# Minibinder substitutions against a Verrucomicrobiota ester cyclase

Target, an ester cyclase from Verrucomicrobiota (possibly one domain of the protein): MNSNNKTTVRLLIEEVLNRGNLVVLEEIVHPDYRYTSSTEQMQGIDDLKSFILGFRSAFPNLKISIDEQIGEGTKVCTRISITGTHLGDFLDIPPTGKEIAVQGTIISRLEKGLIIEEWELLDQLLLLQQLGIAPV

Starting minibinder, 63 residues: SSARRRRFRRHVVAIILNATLELYRSGRLSRAEARRELEKTRRRFGDKDEVSREMIEAAERLV

In silico complex, binder last:
Amino acid sequence: MNSNNKTTVRLLIEEVLNRGNLVVLEEIVHPDYRYTSSTEQMQGIDDLKSFILGFRSAFPNLKISIDEQIGEGTKVCTRISITGTHLGDFLDIPPTGKEIAVQGTIISRLEKGLIIEEWELLDQLLLLQQLGIAPV
Amino acid sequence: SSARRRRFRRHVVAIILNATLELYRSGRLSRAEARRELEKTRRRFGDKDEVSREMIEAAERLV
């Protein structure tokens, strides 16, 4: 049954991303973690830690809400909504002071209860438009 | 790492350029408006690396 897997992915979002609890990160993410999106590729838990710290620094009031979760086998699909204010450097984009509100979907694969792979699709154009760097 | 920053930047530039060109081709931006958007993109990213500059210059030739 995949209910424990959904709870583990929820902890990554709520305890680690929203609250910054890196101790929990070490408990729920596999050391050989891999992540893929159209803009990022991460290999290993240290890349993930660095990204999370950078993301939280760029958006200190970051809030990720879970809109829906579906689990099957070793995979969990999570629909999310992200809000925050762009107050720090974000991957070569200096702070804009703009508010963001975007949606995305993450597919996580777990191995023996640890998150080991994730794939993400985020509304990247909307994000860049909200930051004022892509045209509307 | 700097390689990750370059990949992120190049992908962001590609998104912005594609959005600008689609708005131009659809008539949502005039030629003058599209050229202003390309100028902003060039100012922000054109001196960061050669690949980003080349993509911007290619988009400028299409407007």

The site combines polar and hydrophobic surfaces. One target loop presents Ser38, Thr39 and Glu40, and another presents Leu91 and Asp92. A target helix contributes Gln124, Leu125 and Leu128, followed by a largely nonpolar tail from Gly132 to Val136. The starting binder lays helix 1 across these surfaces, while helix 2 meets the tail.

All structures and outcomes here are computed, and none has been measured. Each mutant is made from, and compared with, the working design, meaning the best design up to that point.

## The polar loops and the edge of the tail

With His11Tyr+Leu29Met, the modelled complex seems more loosely bound, so neither substitution is kept. On binder helix 1, His11 hydrogen-bonds to the target's Gln124 and to both the backbone and side chain of its Ser38. Tyrosine stays against the loop but keeps only the bond to the Ser38 side chain, and binder Ile15 loses touch with target Gln124. Met29, in the binder's loop, gains contact with target Pro135. The lost bonds may explain the result, but the substitutions are not tested separately.

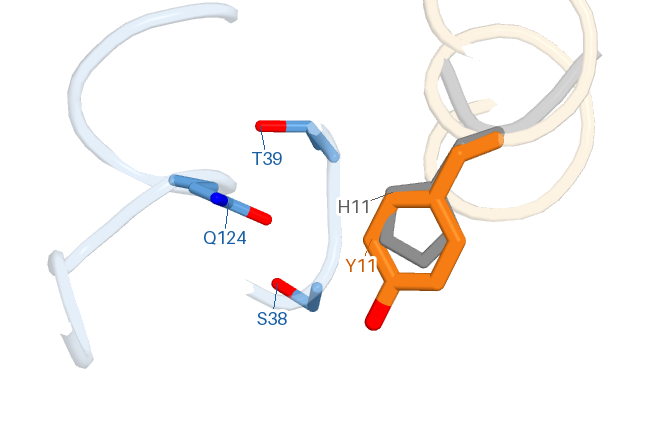
His11Tyr beside target Ser38, Thr39 and Gln124, with the old side chain in gray, the new one in orange and target residues in blue. Here and below, any dashes link polar atoms that lie close in one sampled model; only those that persist from model to model count as bonds in the text.

Once Glu37Lys is made, the binder is expected to grip the target far more loosely than the working design does. Glu37, on binder helix 2, rests against target Pro135, whereas the lysine mutant cannot be placed reliably on the target. Charge reversal in an already arginine-rich binder may contribute, though no lost salt bridge to the target accounts for the drop. The mutant is dropped.

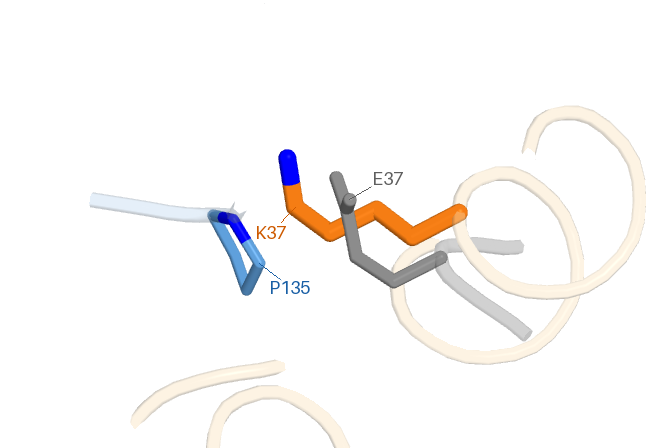
Glu37Lys beside target Pro135.

For Arg5Lys, the predicted call is no real effect on binding. Arg5, early in binder helix 1, forms a salt bridge with target Asp92. The shorter lysine keeps the charge but finds no lasting partner, and binder His11 loses a hydrogen bond to target Ser38. This particular salt bridge therefore seems to add little. The working design retains arginine.

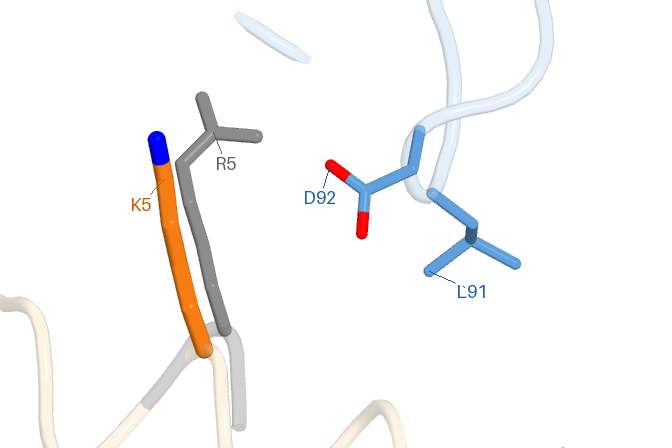
Arg5Lys with target Leu91 and Asp92.

## The hydrophobic helix face and tail

After Ala19Gln, predicted binding moves upward, and this mutant becomes the working design. Ala19, on binder helix 1, reaches only target Pro135. Glutamine keeps that contact and extends to target Leu125, so the longer side chain probably fills space between the target's helix and tail. The gain comes even though binder His11 loses its hydrogen bond to the backbone of target Ser38.

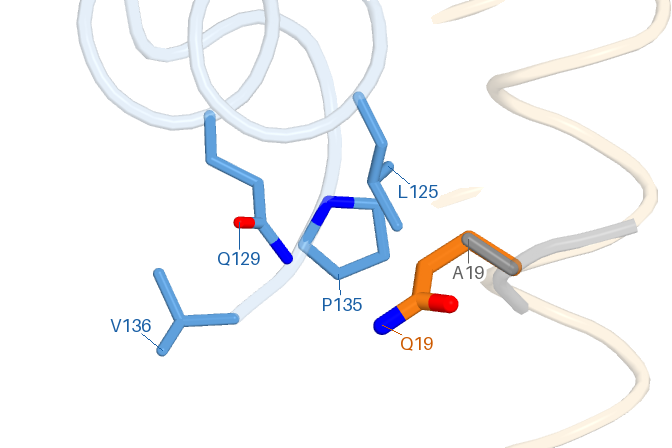
Ala19Gln among target Leu125, Gln129, Pro135 and Val136.

With Glu37Trp in place, computed binding rises, and the substitution is carried forward. Where glutamate meets only target Pro135, tryptophan lies along the target's Gly132, Ile133, Ala134 and Pro135. A broad indole ring plausibly suits this stretch because it can cover backbone and small nonpolar side chains without burying a charge.

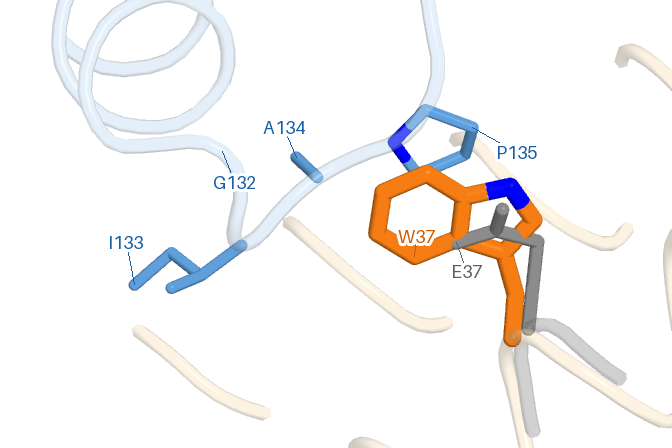
Glu37Trp with target Gly132, Ile133, Ala134 and Pro135.

With Val12Leu+Gln19Met, the predicted complex seems much more loosely bound, and the pair is discarded. In the working design, binder Gln19 now also hydrogen-bonds to the backbone of target Pro135. Methionine still touches target Leu125 and Pro135 but cannot donate that bond. Binder Leu12 meets target Leu128 as valine does, while binder His11 no longer nestles against target Ser38. The missing amide, crowding from the larger leucine, or both could be responsible.

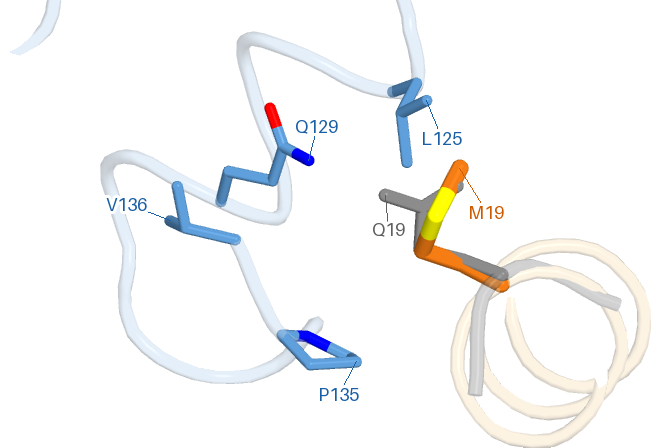
Gln19Met among target Leu125, Gln129, Pro135 and Val136.

Once Ile16Tyr+Trp37Val is made, the binder is predicted to hold the target far more loosely, so the working design stands. Binder Ile16 sits against target Ile133 and Ala134, part of the stretch that Trp37 covers from the other binder helix. The mutant has no dependable bound arrangement from which to read new contacts. Tyrosine may be too bulky and valine too small to cover the tail, but their effects cannot be separated.

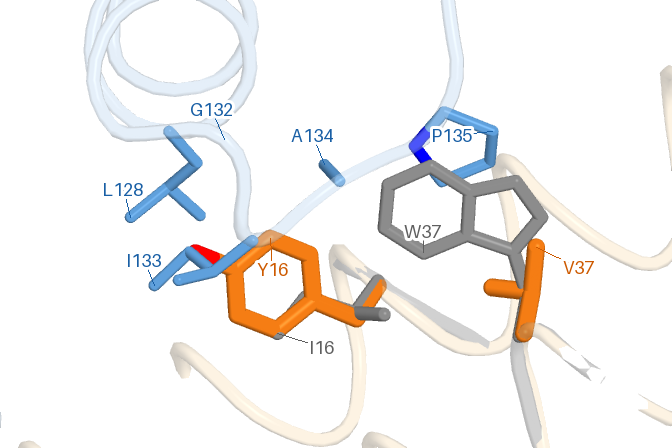
Ile16Tyr+Trp37Val overlaid on the earlier design's pose, with target Leu128, Gly132, Ile133, Ala134 and Pro135.

## The target's Ser38 to Gln41 segment

For Phe8Thr+His11Asn, the prediction is enhanced binding, and both substitutions join the working design. Binder Phe8 leans on target Thr39 and Leu91, whereas threonine touches and hydrogen-bonds to target Glu40. At binder position 11, histidine's bonds to the target's Ser38 backbone and Gln124 give way to an asparagine bond to the Thr39 backbone. Binder Arg7 also gains a hydrogen bond to target Gln41, and binder Phe45 reaches target Asp92. Smaller polar groups appear to fit this loop well, although the credit belongs to the pair.

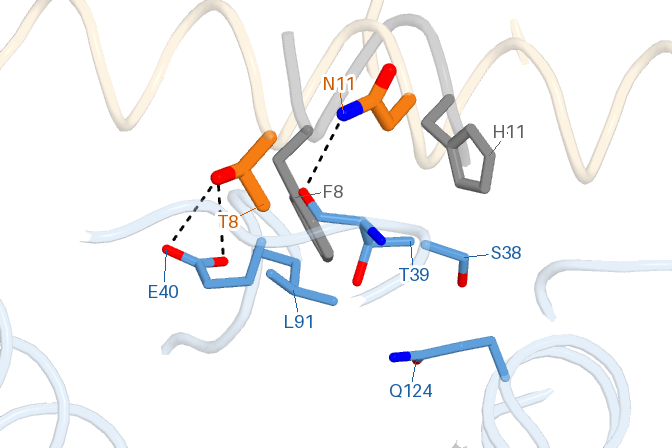
Phe8Thr+His11Asn with target Ser38, Thr39, Glu40, Leu91 and Gln124.

After Arg7Ser+Asn11Ser, modelled binding moves neither up nor down, and the pair is not adopted. Binder Ser7 gives up arginine's hold on target Gln41. Binder Ser11 still touches target Thr39 but lacks asparagine's bond to its backbone. A new contact between binder Arg44 and target Ile93 may compensate, or the lost hydrogen bonds may be worth little in competition with water.

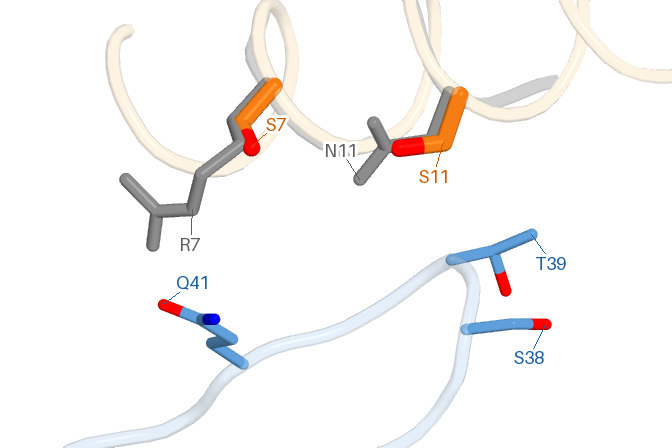
Arg7Ser+Asn11Ser with target Ser38, Thr39 and Gln41.

## The tail and the acidic patch

With Ile16Arg in place, predicted binding falls steeply, and isoleucine stays. Binder Ile16 offers a compact hydrocarbon surface to target Ile133 and Ala134, while the arginine mutant yields no trustworthy placement. A long, charged side chain is probably hard to accommodate against this nonpolar surface. A need for compact hydrophobic packing would also fit the earlier mutant containing Tyr16.

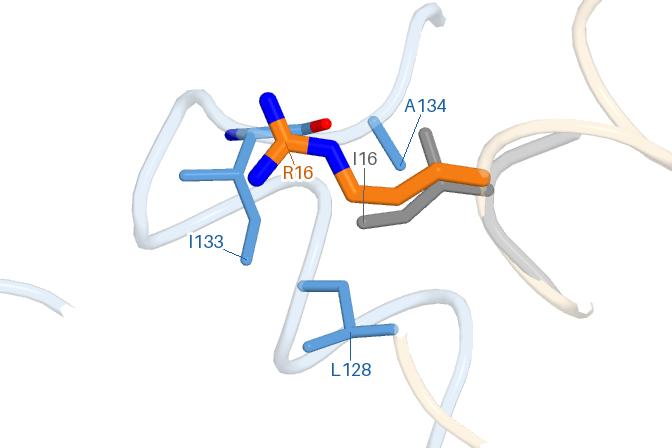
Ile16Arg overlaid on the earlier design's pose, with target Leu128, Ile133 and Ala134.

With Leu23Ser, the modelled complex seems just as tightly bound, and leucine is retained. Leu23, late in binder helix 1, touches target Pro135. Serine instead hydrogen-bonds to the backbone of target Val136, apparently an even trade of nonpolar contact for a polar one at the tip of the tail.

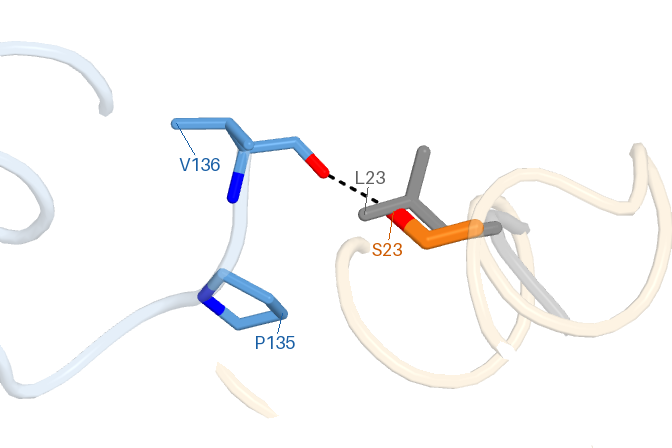
Leu23Ser beside target Pro135 and Val136.

Once Arg4Ile+Trp37Leu is made, the expected grip is far looser than that of the working design, and the mutant is set aside. Binder Arg4 forms salt bridges with target Glu40 and Asp47, whereas isoleucine only grazes target Gln41 and Asp47. At binder position 37, leucine keeps just Pro135 from the target stretch that tryptophan covers.

Elsewhere, binder Thr8 gains contact with target Thr39, but binder Asn11 loses its bond to that residue's backbone. The binder's Arg7 and Leu29 also lose packing against target Gln41 and Pro135, respectively. Both lost charge pairing and reduced tail coverage are plausible causes, in unknown proportions.

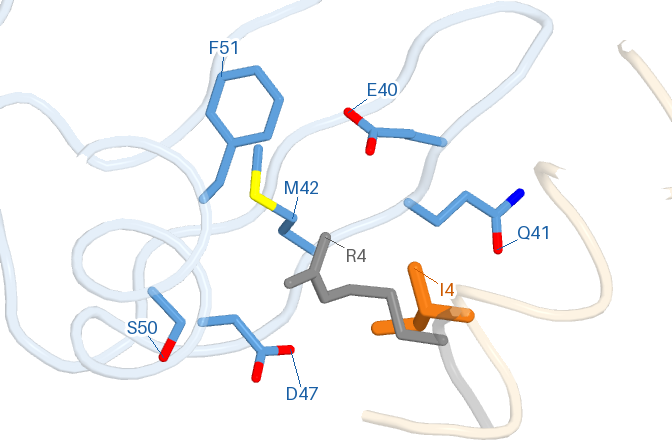
Arg4Ile with target Glu40, Gln41, Met42, Asp47, Ser50 and Phe51.

## Around the target's Gln41 and Asp92

For Arg7Ala, the predicted call is essentially unchanged binding, and the working design stays as it is. Alanine removes the binder's hydrogen bond and packing with target Gln41 and merely brushes target Thr39. Together with the earlier serine at this position, this suggests that the Gln41 contact is dispensable.

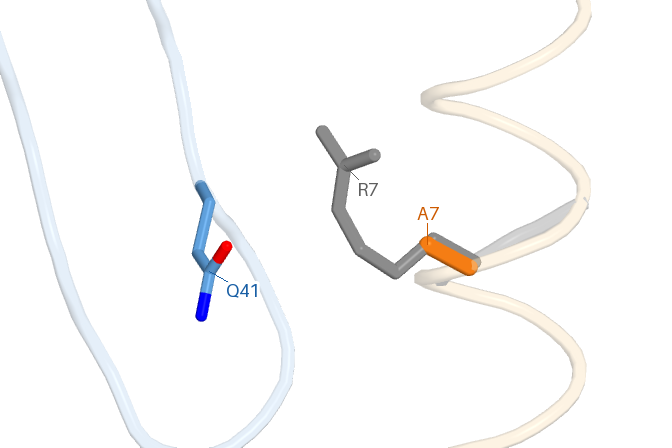
Arg7Ala beside target Gln41.

After Phe45His, computed binding shifts in neither direction, so phenylalanine remains. Phe45, on binder helix 2, lies against target Asp92 and Ile93, and the smaller, more polar histidine ring keeps only Ile93. Binder Arg44 also picks up target Ile93, while binder Arg7 lets go of target Gln41. This edge of the interface seems to accept either ring.

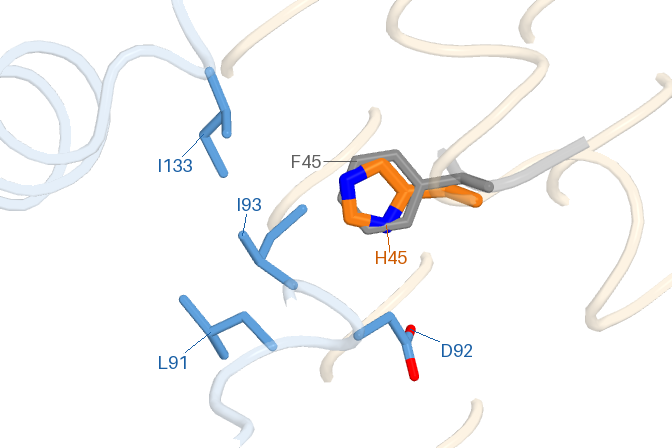
Phe45His with target Leu91, Asp92, Ile93 and Ile133.

With Arg9Lys in place, predicted binding stays level, and the substitution is not kept. Lysine preserves the salt bridge from binder helix 1 to target Asp92 and adds contact with target Leu91. Several other contacts shift: binder Arg4, for example, trades its salt bridge with target Asp47 for a hydrogen bond to target Ser50. The conserved positive charge may be why the swap is tolerated.

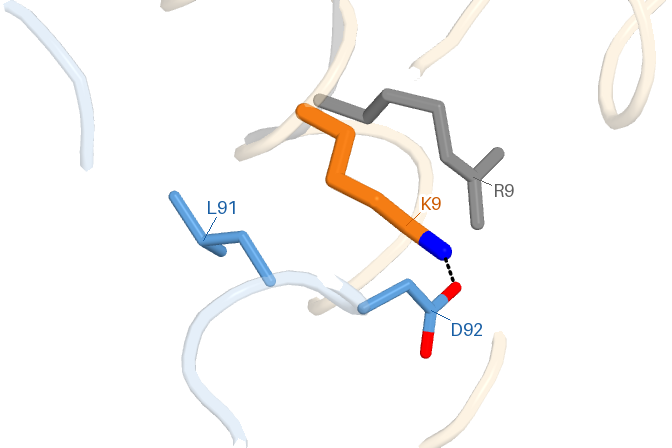
Arg9Lys with target Leu91 and Asp92.

## Along binder helix 1

With Thr20Val, the computed complex seems about as tightly bound as before, and threonine stays. Binder Thr20 only skims target Pro135. Valine, similar in shape but with a methyl in place of the hydroxyl, makes fuller contact there. The added nonpolar surface is presumably too small to matter.

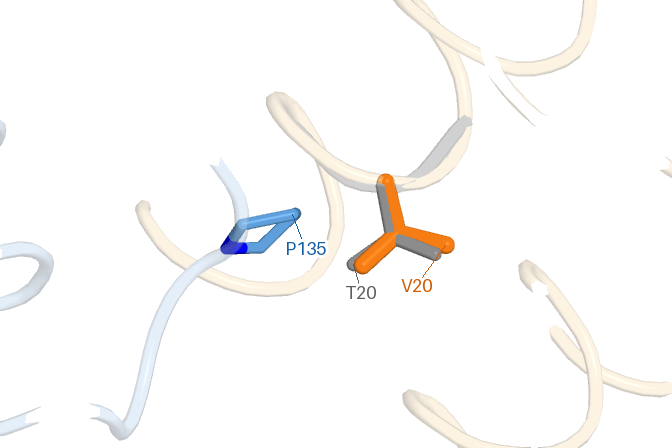
Thr20Val beside target Pro135.

Once Ile15Leu is made, the binder is predicted to grip about as tightly as the working design, which keeps isoleucine. Binder Ile15 contacts target Leu125 and Leu128, while leucine keeps Leu128 and exchanges Leu125 for target Thr39. Contacts from binder Arg7 to target Gln41 and from binder Phe45 to target Asp92 also lapse. Either branching pattern appears to serve at this hydrophobic position.

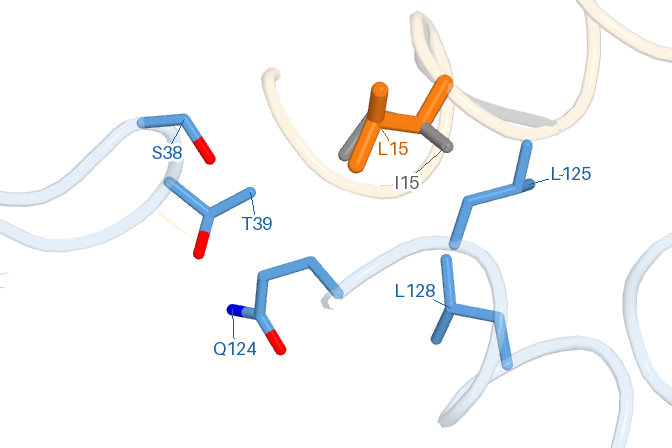
Ile15Leu with target Ser38, Thr39, Gln124, Leu125 and Leu128.

For Arg7Lys, the prediction is no appreciable change in binding, and arginine is retained. Binder Lys7 still hydrogen-bonds to target Gln41, without arginine's additional packing. This agrees with the tolerance seen for serine and alanine here.

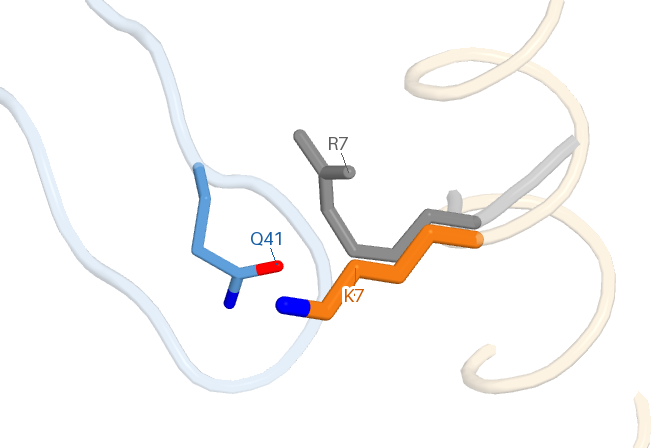
Arg7Lys beside target Gln41.

## The whole interface

The best design overall carries Phe8Thr+His11Asn+Ala19Gln+Glu37Trp. It is predicted to bind far better than the starting design, and its interface is modelled with confidence.

Final sequence: SSARRRRTRRNVVAIILNQTLELYRSGRLSRAEARRWLEKTRRRFGDKDEVSREMIEAAERLV

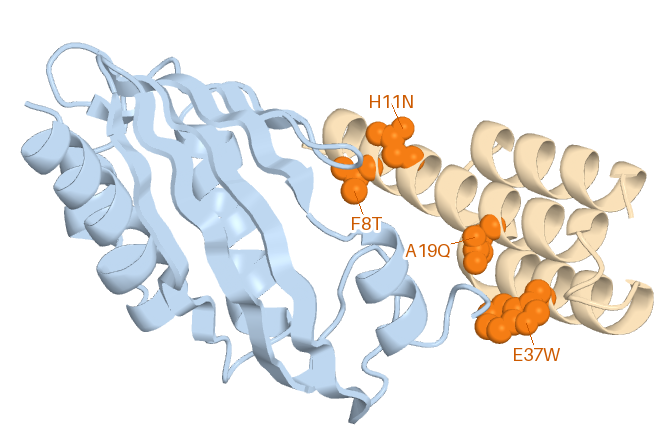
The whole final complex, with the target in pale blue, the binder in pale orange and side chains that differ from the start as orange spheres.

The predictions favor a binder that closely covers the target's nonpolar tail and adjoining helix. That means a broad tryptophan ring at binder position 37, a compact hydrophobic isoleucine at 16, and a glutamine at 19 that reaches target Leu125 while bonding to the Pro135 backbone. Binder Val12 and either isoleucine or leucine at 15 complete the surface against target Leu128.

On the polar side, the predictions favor the small hydrogen-bonding pair Thr8 and Asn11 on the binder. Positive side chains at binder positions 4 and 9 complement the target's Glu40, Asp47 and Asp92, although neither charge is removed on its own. Binder positions 5, 7, 20, 23 and 45 tolerate the substitutions tried, with no predicted gain.

The clearest things to avoid are arginine at binder position 16 and lysine at 37, each of which sharply lowers predicted binding by itself. Smaller aliphatic residues at 37, tyrosine at 11 or 16, isoleucine at 4, and Val12Leu+Gln19Met also warrant caution, though the evidence against them comes only from paired substitutions.